Client: I have a nanobody designed against a minor capsid protein.

The target sequence is: MRYNKRVSFSKETKGSYNPKTSKYDVKEQVYNEVPCNISPLSPQRTNLEYGDVTKDINVIRLNGYFEPQVTHAYIKGVKHIITKRIDYEHDTVFYAEEVK

The starting nanobody is: QVQLQESGGGLVQPGGSLRLSCAASGFEISDAVMSWVRQAPGEGREWVSSIAPYSDTTFYAKSVKGRFTIARDNVKNTLYLLMDSLKSDDTAVYYCAKTTFTRTDEAESWGQGTQVTVSS

Structure prediction before any mutation:
């Protein structure tokens, strides 16, 4: 079963400026429970780069082209930031990095 | 071909400010993790800051958080590092980098670097 995992995506965009908070509001659109394959990126490469092994990086492979633009992925409820998107002819692949 | 060219370095007094620029060509900076990495004399490379594609989420090393701001201008395809409250410990060659991850001193492509000197 190659696509037996589930990932949820969100698109977070900067909304209108909110003068009460002196910040821009965040707009969010979600895409829940998308079938996928998830593979971790090499742990030894992560360790060599940081010395701190708490960061997880995942490769998320979808079964087909994923038309929506998205900014974040949730794997088992854990928020990840998308650092790279690759659209192949028939499928989409995301690189996602856990953000603490 | 990916090319990165830094500018804006120089000599500044402690407490001063500088803005570094990195002109990019051969790719869209909005589609990549862009990072600043610095190397002080006699030291290894130290990751400074990253900005993620798509979300524009920013990340900072603890030593610079609150003092440095990373930004990108997608129209000019240019990455910036705004440095405030500079200290002598910030003296280094600053490199613009196209990286796959945040918080890394490993890059797919490097600029040539720009010298920042904070004299005490």
């Amino acid at each position: 079963m190659r696509y037996n995992k589930r990932v949820s995506f969100s698109k977070e965009t900067k909304g209108s400026y909110n003068p009460k908070t002196s910040k821009y509001d965040v707009k969010e659109q979600v895409y829940n429970e998308v079938p996928c394959n998830i593979s971790p990126l090499s742990p030894q490469r992560t360790n060599l780069e940081y010395g701190d092994v708490t960061k997880d990086i995942n490769v998320i492979r979808l079964n087909g082209y994923f038309e929506p633009q998205v900014t974040h992925a949730y794997i088992k409820g854990v928020k990840h930031i998308i650092t790279k998107r690759i659209d192949y002819e028939h499928d989409t692949v995301f690189y996602a990095e856990e953000v603490k | 071909q990916v090319q990165l060219q830094e500018s804006g370095g120089g000599l500044v007094q402690p407490g001063g400010s500088l803005r570094l620029s990195c002109a990019a060509s051969g790719f869209e900076i909005s589609d990549a993790v862009m990072s600043w990495v610095r190397q002080a004399p006699g030291e290894g490379r130290e990751w400074v800051s990253s900005i993620a594609p798509y979300s524009d989420t920013t990340f900072y090393a603890k030593s610079v958080k609150g003092r440095f701001t990373i930004a990108r201008d997608n129209v000019k395809n240019t990455l910036y590092l705004l440095m405030d409250s500079l200290k002598s410990d910030d003296t280094a060659v600053y490199y613009c980098a196209k990286t796959t991850f945040t918080r890394t001193d490993e890059a797919e492509s490097w600029g040539q670097g720009t010298q920042v000197t904070v004299s005490s």

With each chain numbered sequentially, how does the design sit?

Consultant: The structures and binding changes here all come from computation, not measurement. The nanobody's CDR1 and CDR2 lie against target strands. Its V33 and P53 rest on target T83, its A52, T57 and F59 gather around target I81, and its S55 touches target T71. Binder Y54 lies against target T71, I82 and K84 and hydrogen bonds to the backbone of R85.

In CDR3, T100 meets target Y95 and makes a backbone hydrogen bond to target T83. Binder F101 sits against target L41 and I57, while binder T102 holds target E97 through both backbone and side-chain hydrogen bonds.

Client: What does the substitution F59->L do in the first round?

Consultant: Predicted affinity falls sharply. The binder's phenylalanine covers target I81, and with leucine the nanobody has no reliable placement. The starting interface may depend on that broad ring against a hydrophobic side chain. The start remains the incumbent, meaning the best design so far.

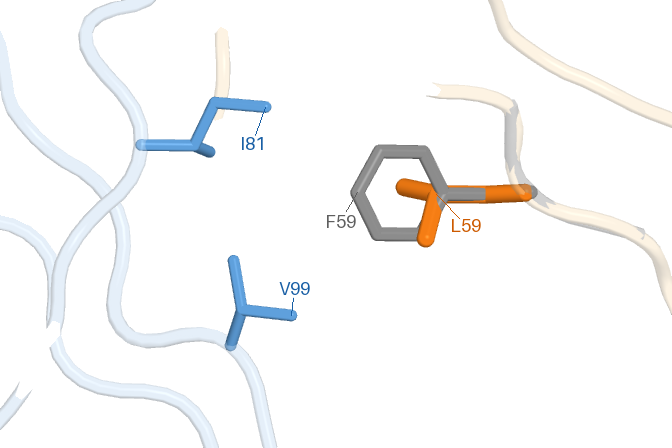
F59->L is overlaid on the earlier pose near target I81 and V99, with the old side chain gray, the new one orange and target residues blue. The close-ups each come from a single predicted structure, whose polar contacts are dashed; the description keeps to bonds found in a majority of the models.

Client: What about F101->Y, in CDR3?

Consultant: It is expected to hurt badly. The original ring touches target L41 and I57, both hydrophobic, and the variant's position is uncertain. Tyrosine adds only a hydroxyl, so I infer that this site has little room for it or cannot satisfy its polarity.

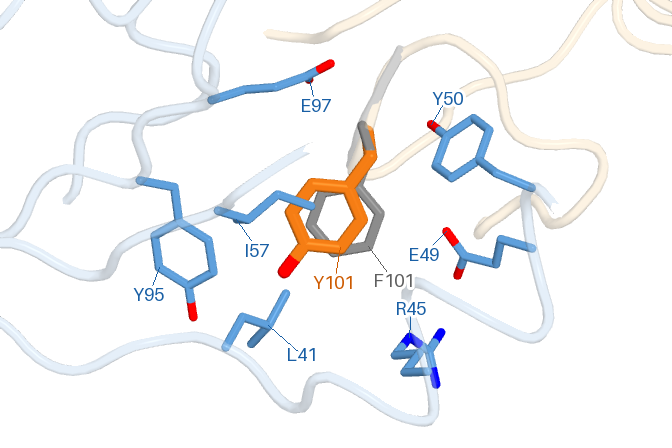
F101->Y is overlaid on the earlier pose among target L41, R45, E49, Y50, I57, Y95 and E97.

Client: And F101->L at the same position?

Consultant: That is a far poorer predicted binder, with no dependable pose. Leucine is still hydrophobic, so the contact with target L41 and I57 seems to need phenylalanine's size or flat shape as well.

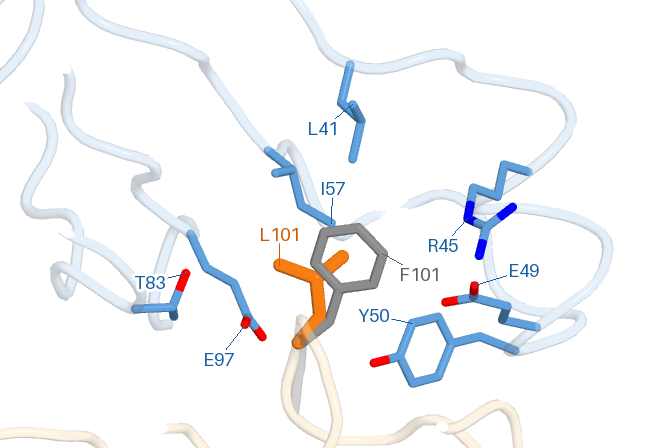
F101->L is overlaid on the earlier pose near target L41, I57, T83 and E97.

Client: How does F101->M/R103->W fare?

Consultant: Computed binding goes down steeply. A flexible chain replaces the ring against target L41 and I57, and a bulky ring replaces binder R103, which has no stable target contact. No clear pose results. Losing phenylalanine would fit the previous rounds, but the two effects cannot be separated.

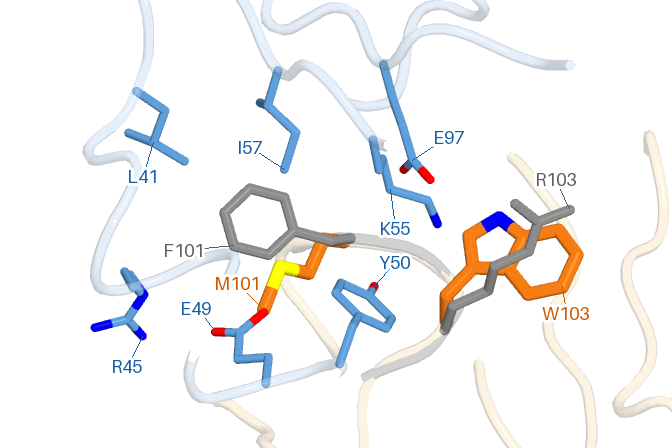
F101->M/R103->W is overlaid on the earlier pose near target L41, Y50, K55 and I57.

Client: What happens with T102->N?

Consultant: It is predicted to be very damaging. Threonine both touches and hydrogen bonds to target E97, whereas the variant cannot be placed with confidence. Asparagine can also donate hydrogen bonds, but its different reach and lack of beta branching may spoil the geometry.

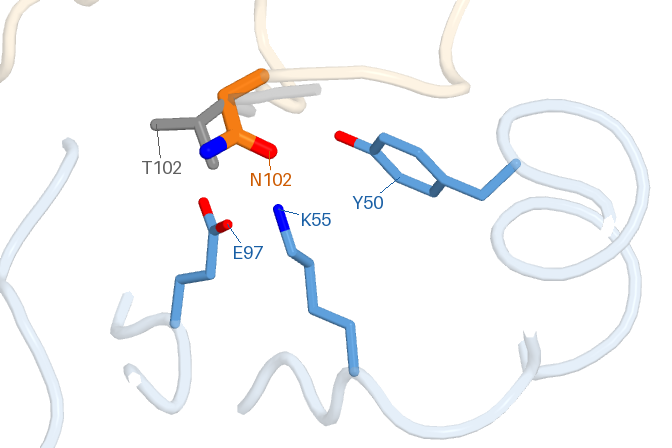
T102->N is overlaid on the earlier pose beside target Y50, K55 and E97.

Client: Further along CDR3, what does D105->L do?

Consultant: Predicted affinity rises, and this becomes the incumbent. Neither side chain makes a lasting target contact. The pose shifts, with binder T100 losing target T83 and Y95 and binder F101 losing target L41, so the contacts do not explain the gain. Removing a negative charge from a loop that faces acidic target residues is one possible reason.

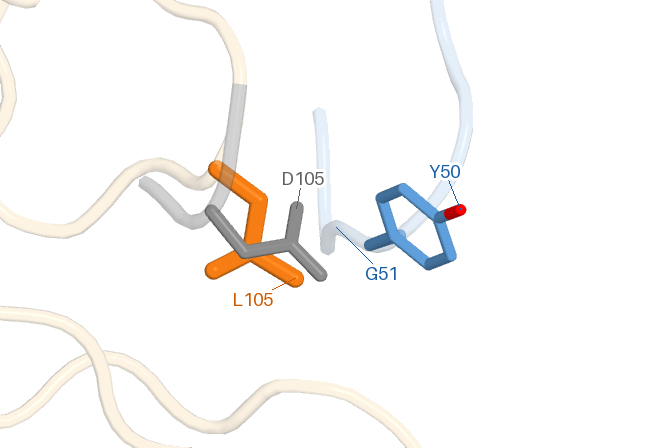
D105->L is shown near target Y50 and G51, with the old binder laid onto the new pose.

Client: With L105 in place, what about E106->L?

Consultant: It is expected to help, and it is carried forward too. The glutamate only grazes target Q44, while leucine settles against L48 and E49 on a target helix. The pose shifts again, restoring the contacts that binder T100 and F101 lost. Leucine plausibly suits target L48 and avoids placing another acid beside target E49.

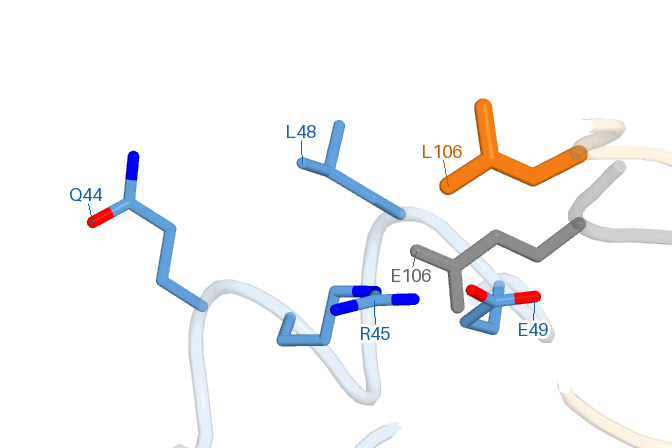
E106->L is shown with target Q44, R45, L48 and E49.

Client: How does P53->Q in CDR2 compare with that incumbent?

Consultant: Computed binding goes far down. Proline rests on target T83, and no trustworthy pose emerges with glutamine. Proline restricts the backbone, so it may be shaping CDR2 in a way that a longer, flexible, polar residue cannot.

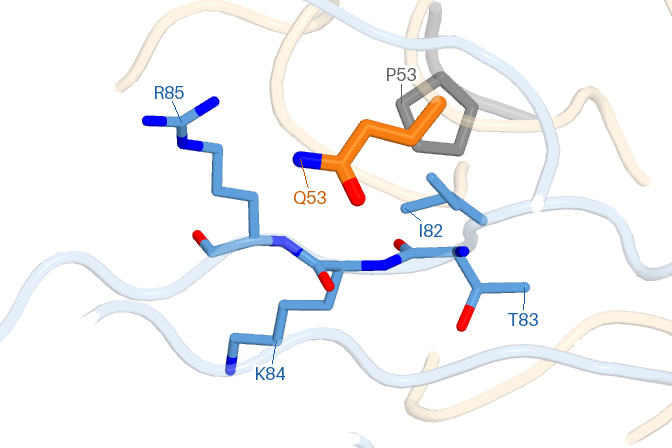
P53->Q is overlaid on the earlier pose along target I82, T83, K84 and R85.

Client: And S55->L/T102->N together?

Consultant: The pair is expected to hurt greatly. In the incumbent, S55 touches target T71, and T102 has a backbone hydrogen bond to target Y50 besides its bonds to E97. The variant has no settled placement. T102->N is damaging alone in the starting design, making it the likelier cause, though leucine's effect is unknown.

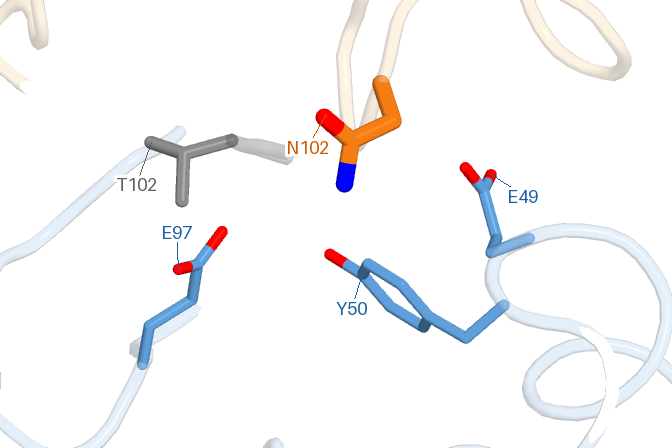
T102->N is overlaid on the earlier pose near target E49, Y50 and E97.

Client: What comes of Y54->E/F59->Y?

Consultant: Predicted affinity falls a long way. Binder Y54 spreads across target T71, I82, K84 and R85, and binder F59 covers target I81; the variant's contacts cannot be assigned. Glutamate might seem a match for the target's lysine and arginine, but it gives up the ring's broad surface. The new hydroxyl at binder position 59 could also contribute.

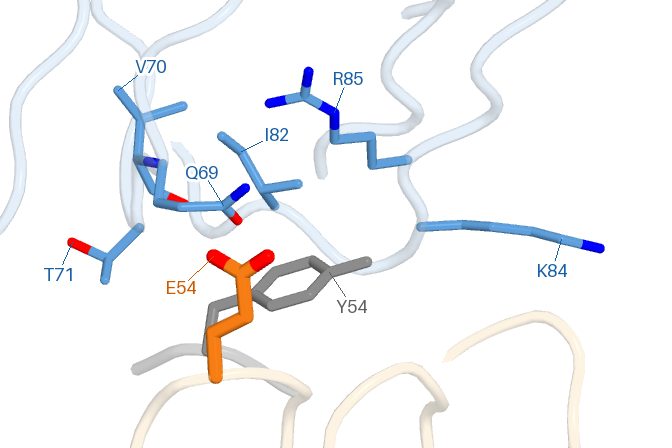
Y54->E is overlaid on the earlier pose among target T71, I82, K84 and R85.

Client: What about P53->S/F101->Y?

Consultant: This combination is predicted to be severely damaging, and its pose is unresolved. It removes the proline on target T83 and alters a ring now surrounded by target L41, E49, I57, Y95 and E97. Both binder positions are sensitive when changed alone, so either could be responsible.

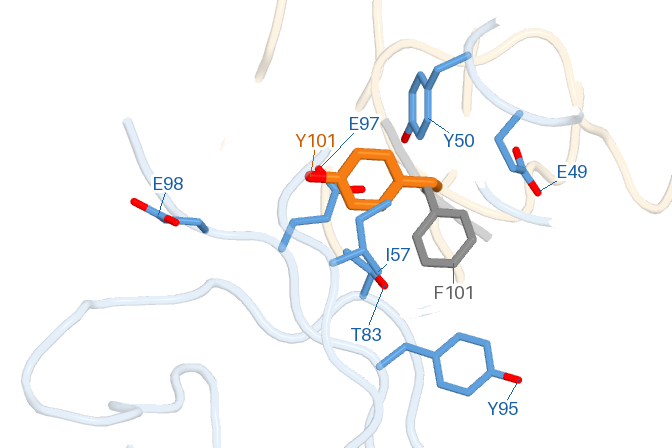
F101->Y is overlaid on the earlier pose near target E49, I57, Y95 and E97.

Client: How does Y54->W/L105->Y do?

Consultant: It makes a much poorer predicted binder. In the incumbent, Y54 bonds to the backbone of target R85 and L105 just brushes target E49, while the variant lacks a reliable pose. Tryptophan is larger and has no hydroxyl, which may disturb the fit, but this round does not isolate it.

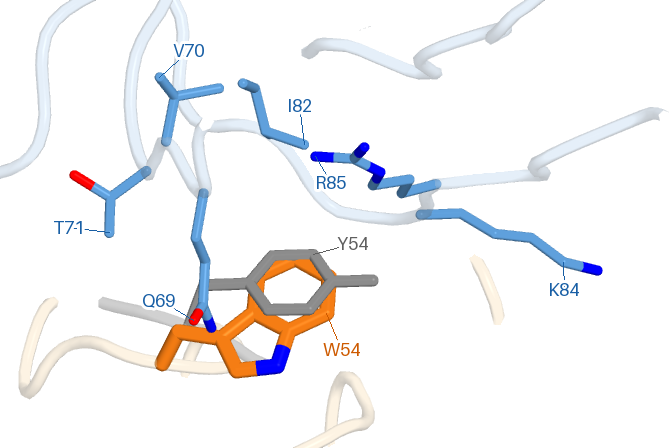
Y54->W is shown with target Q69, V70, T71, I82, K84 and R85.

Client: And L105->Y by itself?

Consultant: Computed binding again goes down sharply, with no convincing placement. Leucine's glancing contact with target E49 does not explain so large a loss; perhaps the ring disturbs the conformation of CDR3. This substitution could account for the previous round on its own, so Y54->W remains unjudged.

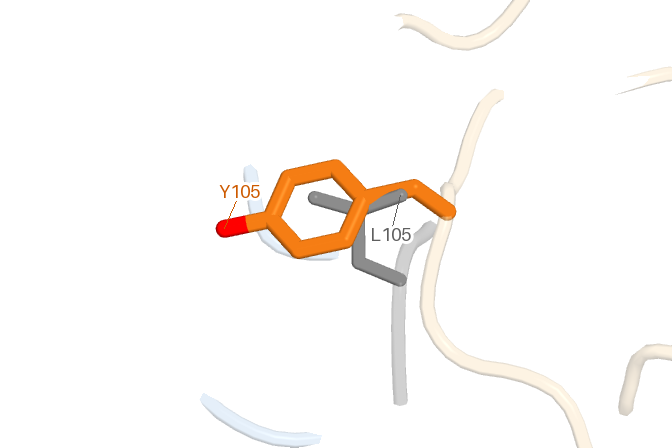
L105->Y is shown with no target residue close enough to be drawn.

Client: What is the result for T100->D/T104->S?

Consultant: Predicted affinity falls heavily. In the incumbent, T100 hydrogen bonds to target R45 and T83 and touches Y95, while T104 bonds to the backbone and side chain of target E49 and leans on target Y50. The variant cannot be positioned reliably. Aspartate could pair with target R45, but it adds charge to a loop facing glutamates, and serine loses a methyl group. Either might matter.

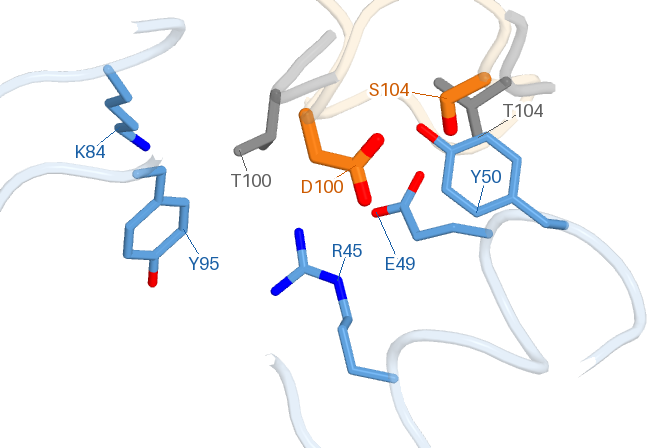
T100->D/T104->S is overlaid on the earlier pose near target R45, E49, Y50, K84 and Y95.

Client: What about S55->Y/L106->S?

Consultant: It is expected to hurt, though less drastically. Tyrosine extends the contact from target T71 to E12, T13, K14 and H72, but neighboring binder Y54 stops packing against target K84 and R85. Serine gains a hydrogen bond to target E49 and gives up target L48. The added contacts apparently do not repay those losses, and neither substitution can be singled out.

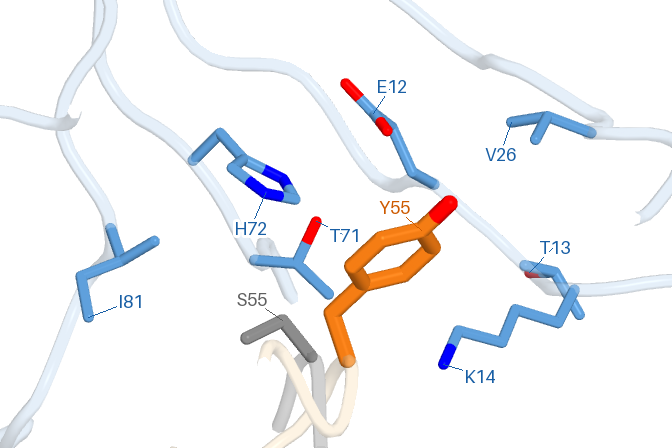
S55->Y is shown with target E12, T13, K14, T71 and H72.

Client: What does T102->Y do?

Consultant: It is predicted to be highly damaging. Threonine is hydrogen bonded to target Y50 and E97, and tyrosine leaves the pose undetermined. Taken with the asparagine result, this suggests a site suited to a compact, branched side chain with its hydroxyl close to the backbone.

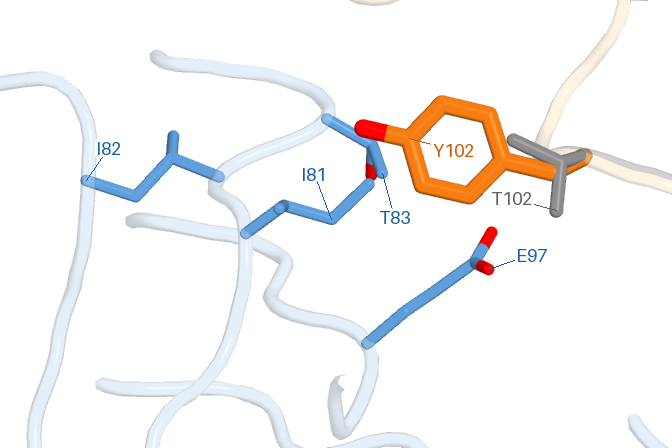
T102->Y is overlaid on the earlier pose near target I81, I82, T83 and E97.

Client: And F59->L/L106->N?

Consultant: Computed binding goes up, and the pair enters the incumbent. Asparagine keeps the contacts with target L48 and E49 and adds a hydrogen bond to E49, while binder F101 gains target R45. Binder position 59 lets go of target I81, and binder S55 loses target T71.

Asparagine may combine leucine's reach with serine's hydrogen bonding, but it is not tested alone. F59->L is very damaging in the starting design, so I infer that the altered CDR3 makes that ring less necessary.

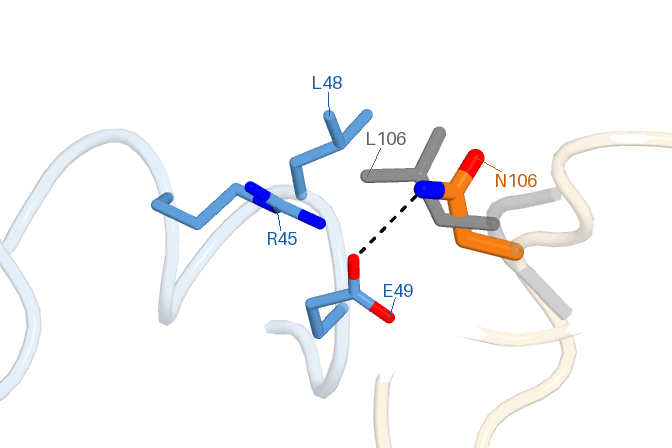
L106->N is shown with target R45, L48 and E49.

Client: Which design ranks highest overall?

Consultant: The one carrying F59->L/D105->L/E106->N. It is a far better predicted binder than the start, and its interface is modelled with confidence.

Its sequence is: QVQLQESGGGLVQPGGSLRLSCAASGFEISDAVMSWVRQAPGEGREWVSSIAPYSDTTLYAKSVKGRFTIARDNVKNTLYLLMDSLKSDDTAVYYCAKTTFTRTLNAESWGQGTQVTVSS

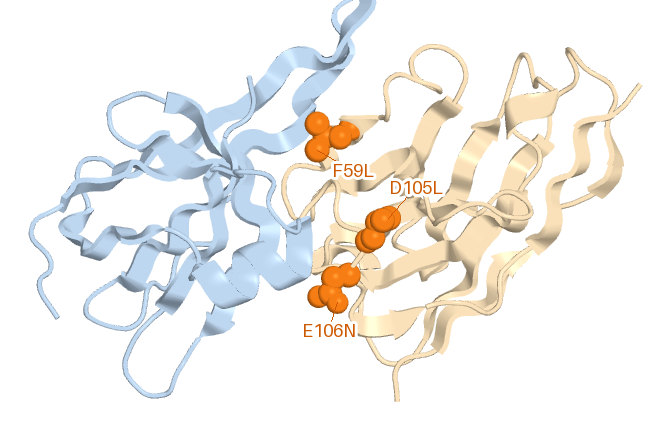
The whole final complex shows the target in pale blue and the binder in pale orange, with side chains that differ from the start as orange spheres.

Client: So what does this target want from a binder?

Consultant: The predictions favor two aromatic anchors. Binder F101 sits among target L41, R45, E49, I57, Y95 and E97, and binder Y54 lies across target T71, I82, K84 and R85. Compact residues support them, with binder V33 and P53 on target T83 and binder T57 on target I81. Threonines at binder positions 100, 102 and 104 supply hydrogen bonds to target R45, T83, E97, Y50 and E49, although the evidence for Y54, T100 and T104 rests on contacts and paired substitutions.

Toward the target helix, the predictions favor uncharged binder residues: leucine at 105, and at 106 a side chain that reaches target L48, perhaps best one that also bonds to target E49. They disfavor the original acids at those two positions, tyrosine at 105, and every replacement tried for binder P53, F101 and T102. The ring at binder position 59 appears dispensable only in the setting of the altered CDR3.